Designing a minibinder for a bacterial SAM-dependent methyltransferase

Target: MRWTQLDLKVVVGAGPYNNNPGWIHTQEEELSLPDRSMWEKRFTPESISAILAEHVWEHLTFREGVEAANICYDFLKPSGYIRCAVPDGFFRDETYQAVVQVGGPGPKDHPAASHKIVHTYETISNMFKEAGFTVKLLEYFDENGAFLCEDWNGEDGVIFRSKKFDPRNQGEQIVFPSLIVDAIKPL

Starting binder: MLSEKDQKYVDKEMKKLKKFVKRYVKQMKKQGKSNEKIKRYMLIVGDEAGMVLDYEEYEKFVDSLL

In silico complex, binder last:
Amino acid sequence: MRWTQLDLKVVVGAGPYNNNPGWIHTQEEELSLPDRSMWEKRFTPESISAILAEHVWEHLTFREGVEAANICYDFLKPSGYIRCAVPDGFFRDETYQAVVQVGGPGPKDHPAASHKIVHTYETISNMFKEAGFTVKLLEYFDENGAFLCEDWNGEDGVIFRSKKFDPRNQGEQIVFPSLIVDAIKPL
Amino acid sequence: MLSEKDQKYVDKEMKKLKKFVKRYVKQMKKQGKSNEKIKRYMLIVGDEAGMVLDYEEYEKFVDSLL
């Protein structure tokens, strides 16, 4: 079935969450990022206004991530965007890095066992730029461990696991960060 | 609000997560890890699992194992 709404906004890999009322929330089995045929069956090229992916791209290698971004690019309108959040490889917390590492910490049934990359602001930017996007950094740690952010707008897509929206991050220190970017398709 | 199908899926996946957490907490205790480190580890695990709807309830569950 093809989605034909004029202002299409899509959440990929939403799981049970509905953080963005009015967006189409989808699961991997119905709309998989690296499977172009699933996108072709549901969408017209250049028809999507926005795509949101909260903790999905870390399950792809760099090359798979570029291919997924290429697919999204083809289905986004000019000036459309991907709002993407992943674990942040520059966050200086030993326990956090141990959980989110490639392959997880060992057990096959560990939630992070399928992680294939730990992105930094540099690697995720290069991935999206390779697919033709310009990249805006919303929340990230730099190579010195400093946290940087923009005053970004949740009306354009809520990332719950963020400094902006996660109640757990509102204290003296950020304890559950994500690396968050907007990848923007040129006009 | 979740459909009956989606709620059944979440309940099933939460059972798997809780079983993993119970097992791994025991292993971390055997390794001599502190309760503080175990708790932080399992809260991050909950984030990565991607199906925790009530983080306060999940945190209480983790605390009950420590």

All structures here come from modelling, and their effects on binding are predicted rather than measured.

Q: The binder's loop residue L2 rests on target P16, while K37 in helix 2 grazes target E94 and T95. Do L2D and K37Q weaken the interaction?

A: No, the predicted interaction is essentially unaffected, and the starting design remains the parent for the next round. Neither new residue keeps a steady contact, suggesting that the old ones contribute little.

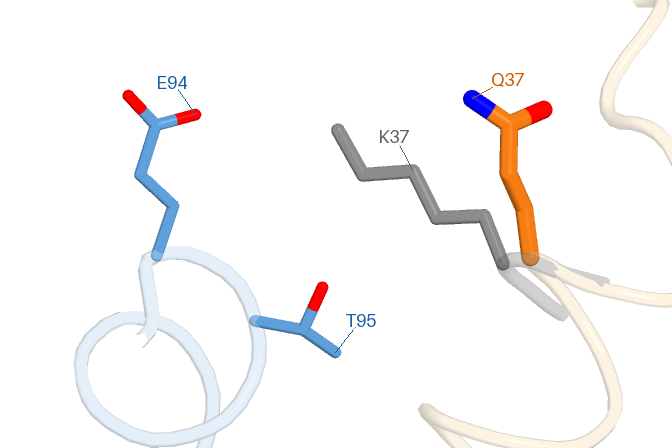
K37Q near target E94 and T95, with the old side chain gray, the new one orange and target residues blue. In every panel, a dashed line is a polar contact in that particular model; a bond that most other predictions lack is treated as absent in the text.

Q: F20 in binder helix 1 lies against target D109, H110 and P111, and I44 in helix 2 against target T95, Y96, V99 and F176. How do F20M and I44P affect complex formation?

A: Complex formation is predicted to be strongly disfavoured. Of those target partners, M20 keeps only P111 and P44 only V99. Proline lacks the backbone hydrogen a helix needs, so distortion may compound the lost packing.

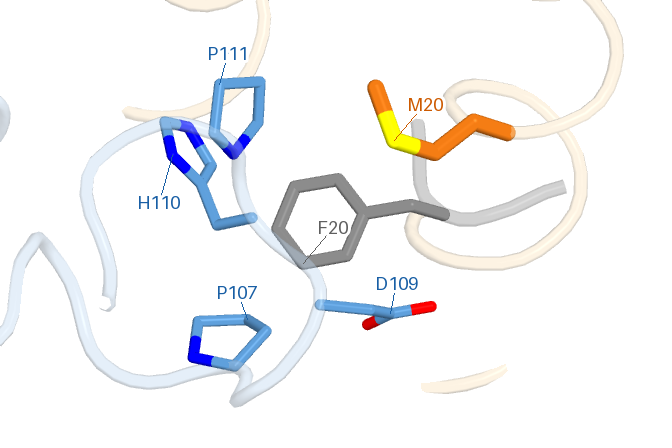
F20M beside target P107, D109, H110 and P111.

Q: V10 in binder helix 1 touches target P16. E48 in helix 2 meets target V100, hydrogen-bonds to H115 and sits near the like charge of E58. Do V10R and E48L undermine what the parent does well?

A: No, the variant keeps pace in the prediction, and the parent stays. R10 still touches target P16, and L48 contacts target V99, V100 and H115. Relief from charge repulsion may offset the lost hydrogen bond.

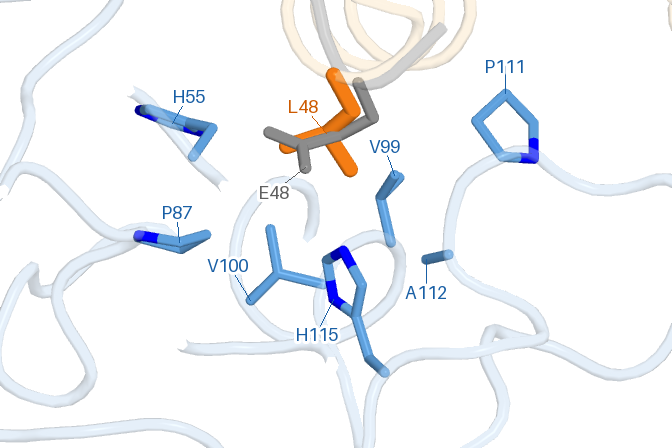
E48L among target V99, V100 and H115.

Q: V45 in binder helix 2 nestles against target V99 and P111, one turn from E48 with its bond to target H115. Do V45I and E48N strengthen binding?

A: No, predicted binding gets weaker. I45 trades target P111 for H110, N48 reaches only V99, and binder Y41 loses its hydrogen bond to target H110. The bulkier isoleucine or the shorter asparagine may fit less well.

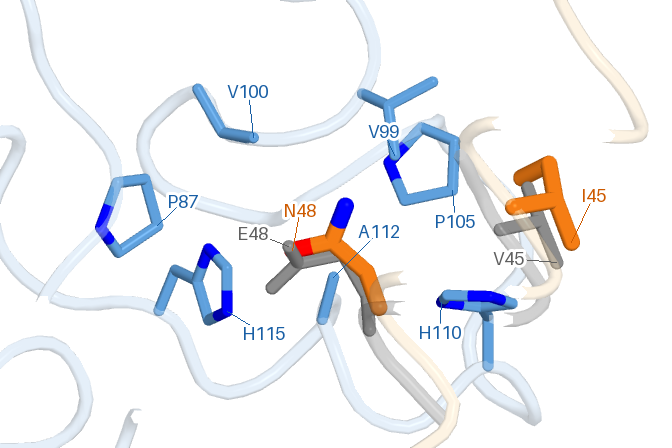
V45I and E48N near target V99, V100, H110 and H115.

Q: The binder's loop residues M51 and V52 both form backbone hydrogen bonds with target Y17, and M51 also touches target P16. Would M51R and V52Y hurt the binder's grip?

A: Yes, they are expected to weaken binding. Y52 lies on target P16 and Y17 but loses its backbone bond. R51 keeps its own, yet brings positive charge close to target R161, a plausible source of repulsion.

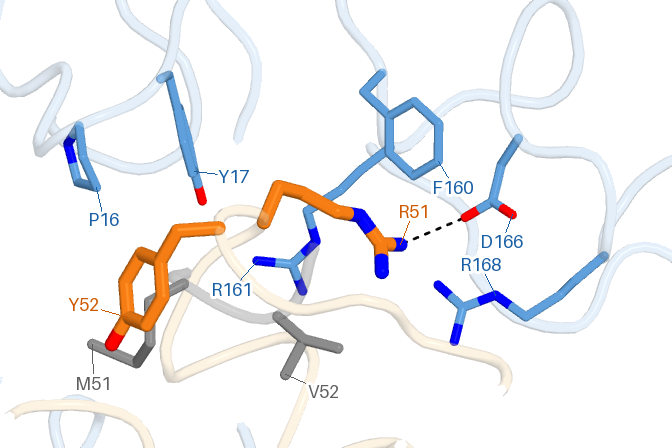
M51R and V52Y near target P16, Y17 and R161, with the old binder overlaid on the new pose.

Q: Binder E48 contacts target V100 and H115, and the loop residue L53 covers target P16 and Y17. Do E48L and L53M weaken the interaction?

A: Yes, the predicted interaction is far weaker. The model finds no reliable placement, so contacts cannot explain why. E48L was tolerated alongside V10R, which casts suspicion on L53M or this particular pairing.

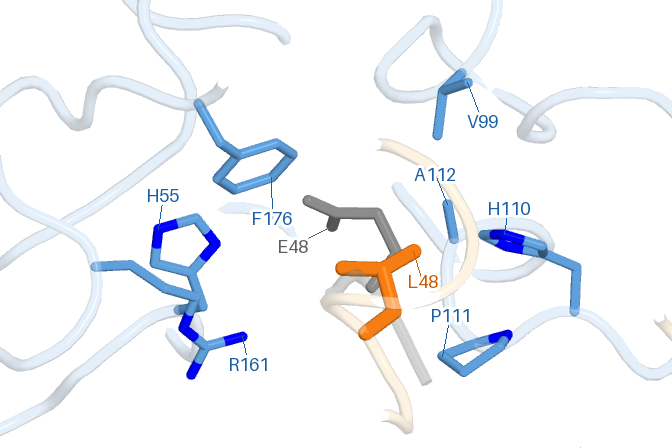
E48L with target H55, V99, P111 and R161.

Q: Binder I44 occupies the largely nonpolar target patch of T95, Y96, V99 and F176, while A49, also in helix 2, touches target P111. What do I44D and A49I do to complex formation?

A: It is predicted to be disfavoured. I49 keeps target P111, but D44 loses T95 and Y96 and approaches the target's acidic D93. A carboxylate probably suits neither the greasy surface nor that neighbour.

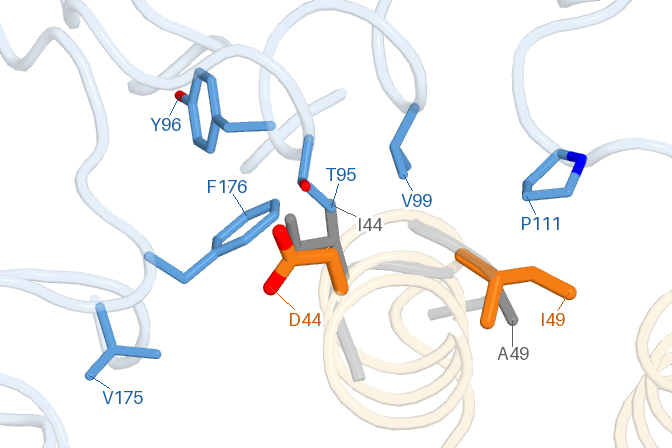
I44D and A49I near target T95, Y96, V99, P111 and F176.

Q: Binder F20 and V45 share target P111, with F20 also touching target D109 and H110, and V45 touching V99. Do F20M and V45N undermine the parent's hold?

A: Yes, severely, according to the prediction. N45 gains hydrogen bonds to target H110 and M20 lies on target P107 and H110, but both leave P111. The new polar bonds apparently cannot replace the nonpolar cover over that proline.

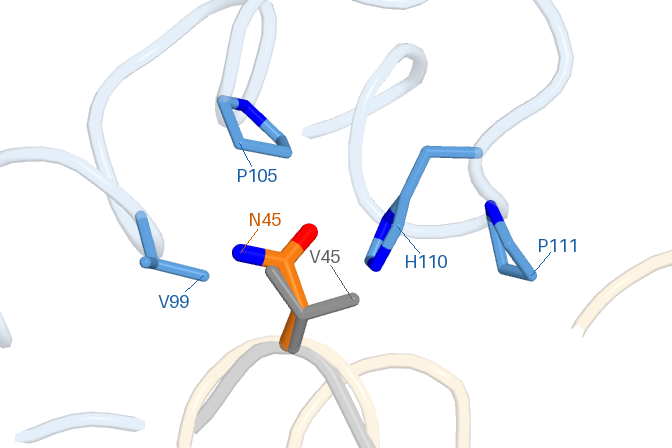
V45N beside target V99, P105, H110 and P111.

Q: Binder M51 touches target P16 and, like V52, bonds to target Y17 through the backbone. Do M51F and V52L strengthen binding?

A: No, predicted binding stays about the same, so the parent stands. F51 only brushes target P16, while L52 reaches Y17, F160 and R161. This added packing may balance the loss of both backbone bonds.

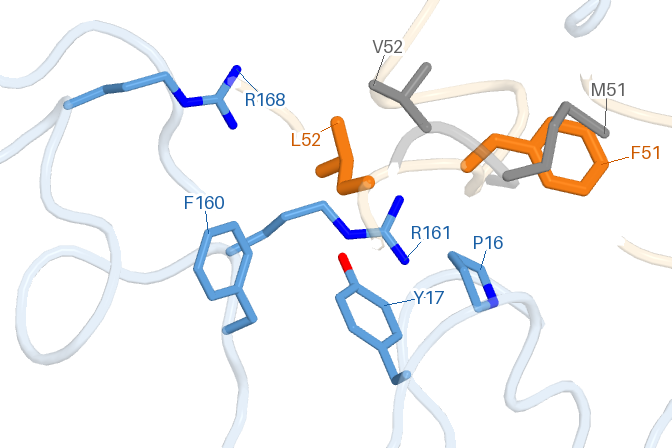
M51F and V52L near target P16, Y17, F160 and R161.

Q: L17 in binder helix 1 skims target P111. R40 in helix 2 forms a salt bridge with target D93, touches T95 and hydrogen-bonds to the V175 backbone. Would L17E and R40H hurt the grip?

A: Yes, the expected loss is large, and no trustworthy pose emerges. Histidine is shorter than arginine and mostly uncharged, so it probably cannot supply the same links, though a charge at 17 could also disturb the binder's fold.

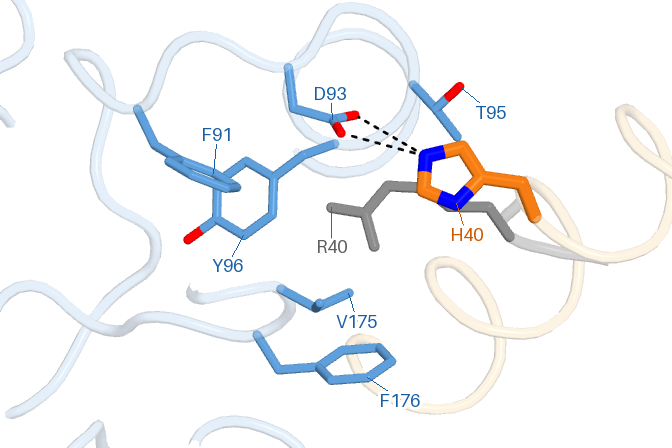
R40H with target D93, T95, V175 and F176.

Q: Y9 in binder helix 1 has no lasting target contact, while M51 engages target P16 and Y17. Do Y9R and M51S weaken the interaction?

A: No, the predicted interaction tightens, and this variant becomes the parent. R9 hydrogen-bonds to target Q27 and forms a salt bridge with E29, while S51 hardly reaches P16. The new charge pair is the likeliest reason, although the substitutions are not tested separately.

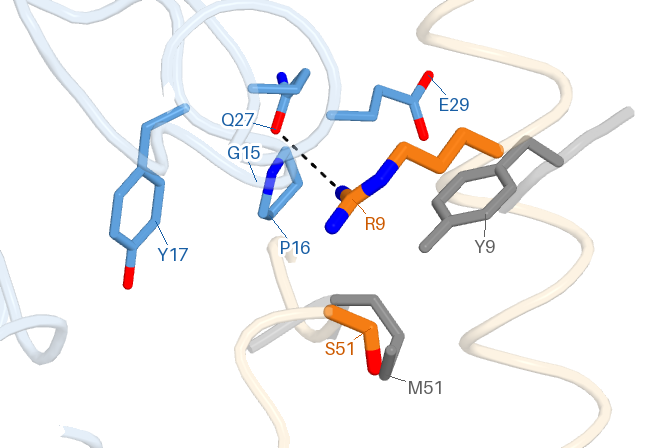
Y9R and M51S near target P16, Y17, Q27 and E29.

Q: In this parent, binder E48 touches target V100 and H115 near E58, and Y55 in helix 3 rests on target F160 and R168. How do E48R and Y55F affect complex formation?

A: It is predicted to be heavily disfavoured. The binder shifts, leaving R48 with only glancing contacts and F55 on target P167 and R168. Binder R9 loses its salt bridge to target E29. Arginine may be too long for position 48, despite the opposite charge nearby.

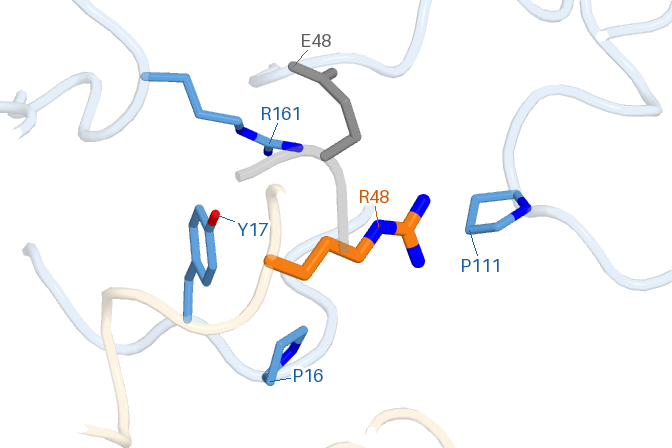
E48R near target P16, Y17, P111 and R161, with the old binder overlaid on the new pose.

Q: D47 in binder helix 2 touches target F176, makes a backbone hydrogen bond with R161 and forms a salt bridge with R168. Binder L53 covers target P16 and Y17. Do D47Q and L53Y undermine the parent?

A: No, the variant is predicted to keep pace, and neither substitution is carried forward. Q47 replaces the salt bridge with a hydrogen bond and keeps the other contacts, while Y53 retains only target P16. A neutral polar group seems adequate at 47.

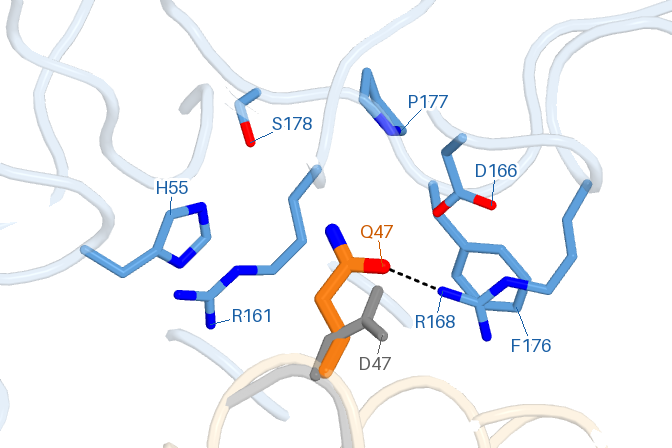
D47Q beside target R161, D166, R168 and F176.

Q: Binder E48 still sits on target V100 and H115 near the acidic E58, and binder L53 on target P16 and Y17. Do E48Q and L53E strengthen binding?

A: Yes, predicted binding strengthens, making this the parent. Q48 keeps target V100, E53 keeps P16 and Y17, and binder Y55 gains a hydrogen bond to target Y17. Glutamine may help by shedding the charge while preserving glutamate's shape, but L53E could share the credit.

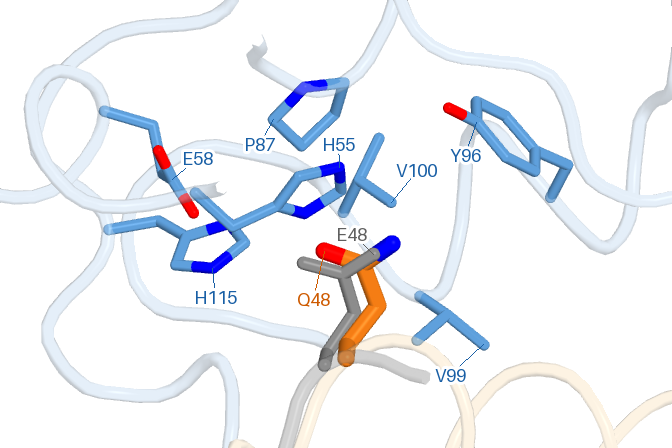
E48Q among target H55, E58, V100 and H115.

Q: Y41 in binder helix 2 leans on target T95 and V99, as does I44, which also touches target Y96. Would Y41E and I44L hurt the grip?

A: Yes, binding is expected to weaken. L44 keeps its packing and adds target F176, but E41 retains only V99. The binder shifts, breaking the salt bridge from its R9 to target E29. Losing the aromatic ring may unseat the helix, though leucine's different shape could contribute.

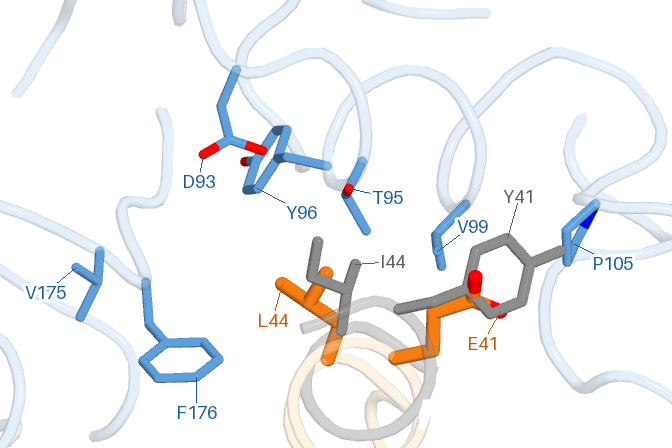
Y41E and I44L near target T95, Y96, V99 and F176.

Q: Binder Y41 covers target T95 and V99, and binder Q48 touches target V100. Do Y41Q and Q48S weaken the interaction?

A: Yes, the predicted interaction weakens. Q41 keeps only target V99, and S48 moves from V100 to P16 as the binder shifts, again losing its salt bridge to target E29. Both Y41 replacements accompany a shift, hinting that the ring steadies the pose.

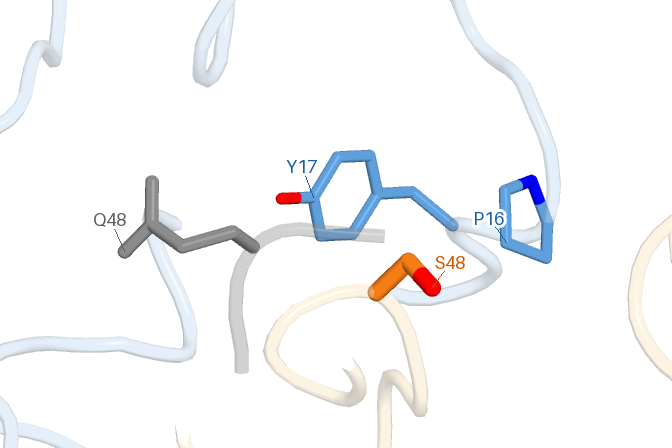
Q48S near target P16 and Y17, with the old binder overlaid on the new pose.

The best design carries Y9R, E48Q, M51S and L53E. It is predicted to bind far better than the starting binder, with a confidently modelled interface.

Final binder: MLSEKDQKRVDKEMKKLKKFVKRYVKQMKKQGKSNEKIKRYMLIVGDQAGSVEDYEEYEKFVDSLL

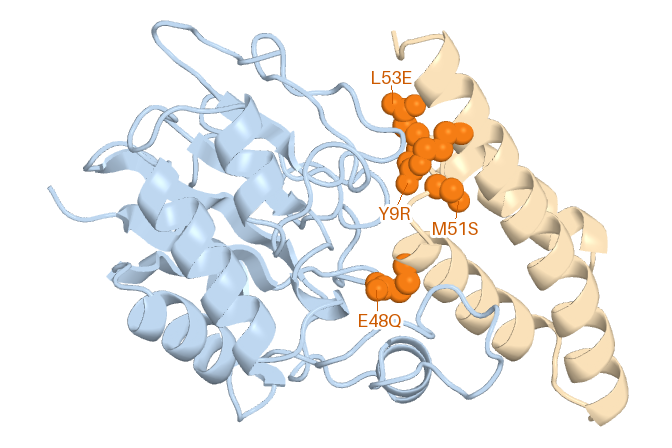
The final complex, with the target pale blue, the binder pale orange and the changed side chains as orange spheres.

Because substitutions come in pairs, the lessons for single positions are inferences. The predictions favour a nonpolar centre: the binder's aromatic F20 and compact V45 over target P111, and its aromatic Y41 and branched I44 on the target patch around T95 and V99. Around that centre they favour polar anchors, with binder R9 paired to target E29, R40 to target D93, and an acid or amide at 47 facing target R168. Glutamine at binder position 48, near target E58, and glutamate at 53, on target P16 and Y17, do well together, while 51 can be small.

The predictions argue against proline or aspartate at binder position 44, asparagine at 45, arginine at 48 or 51, and giving up the rings at 20 and 41 or the arginine at 40.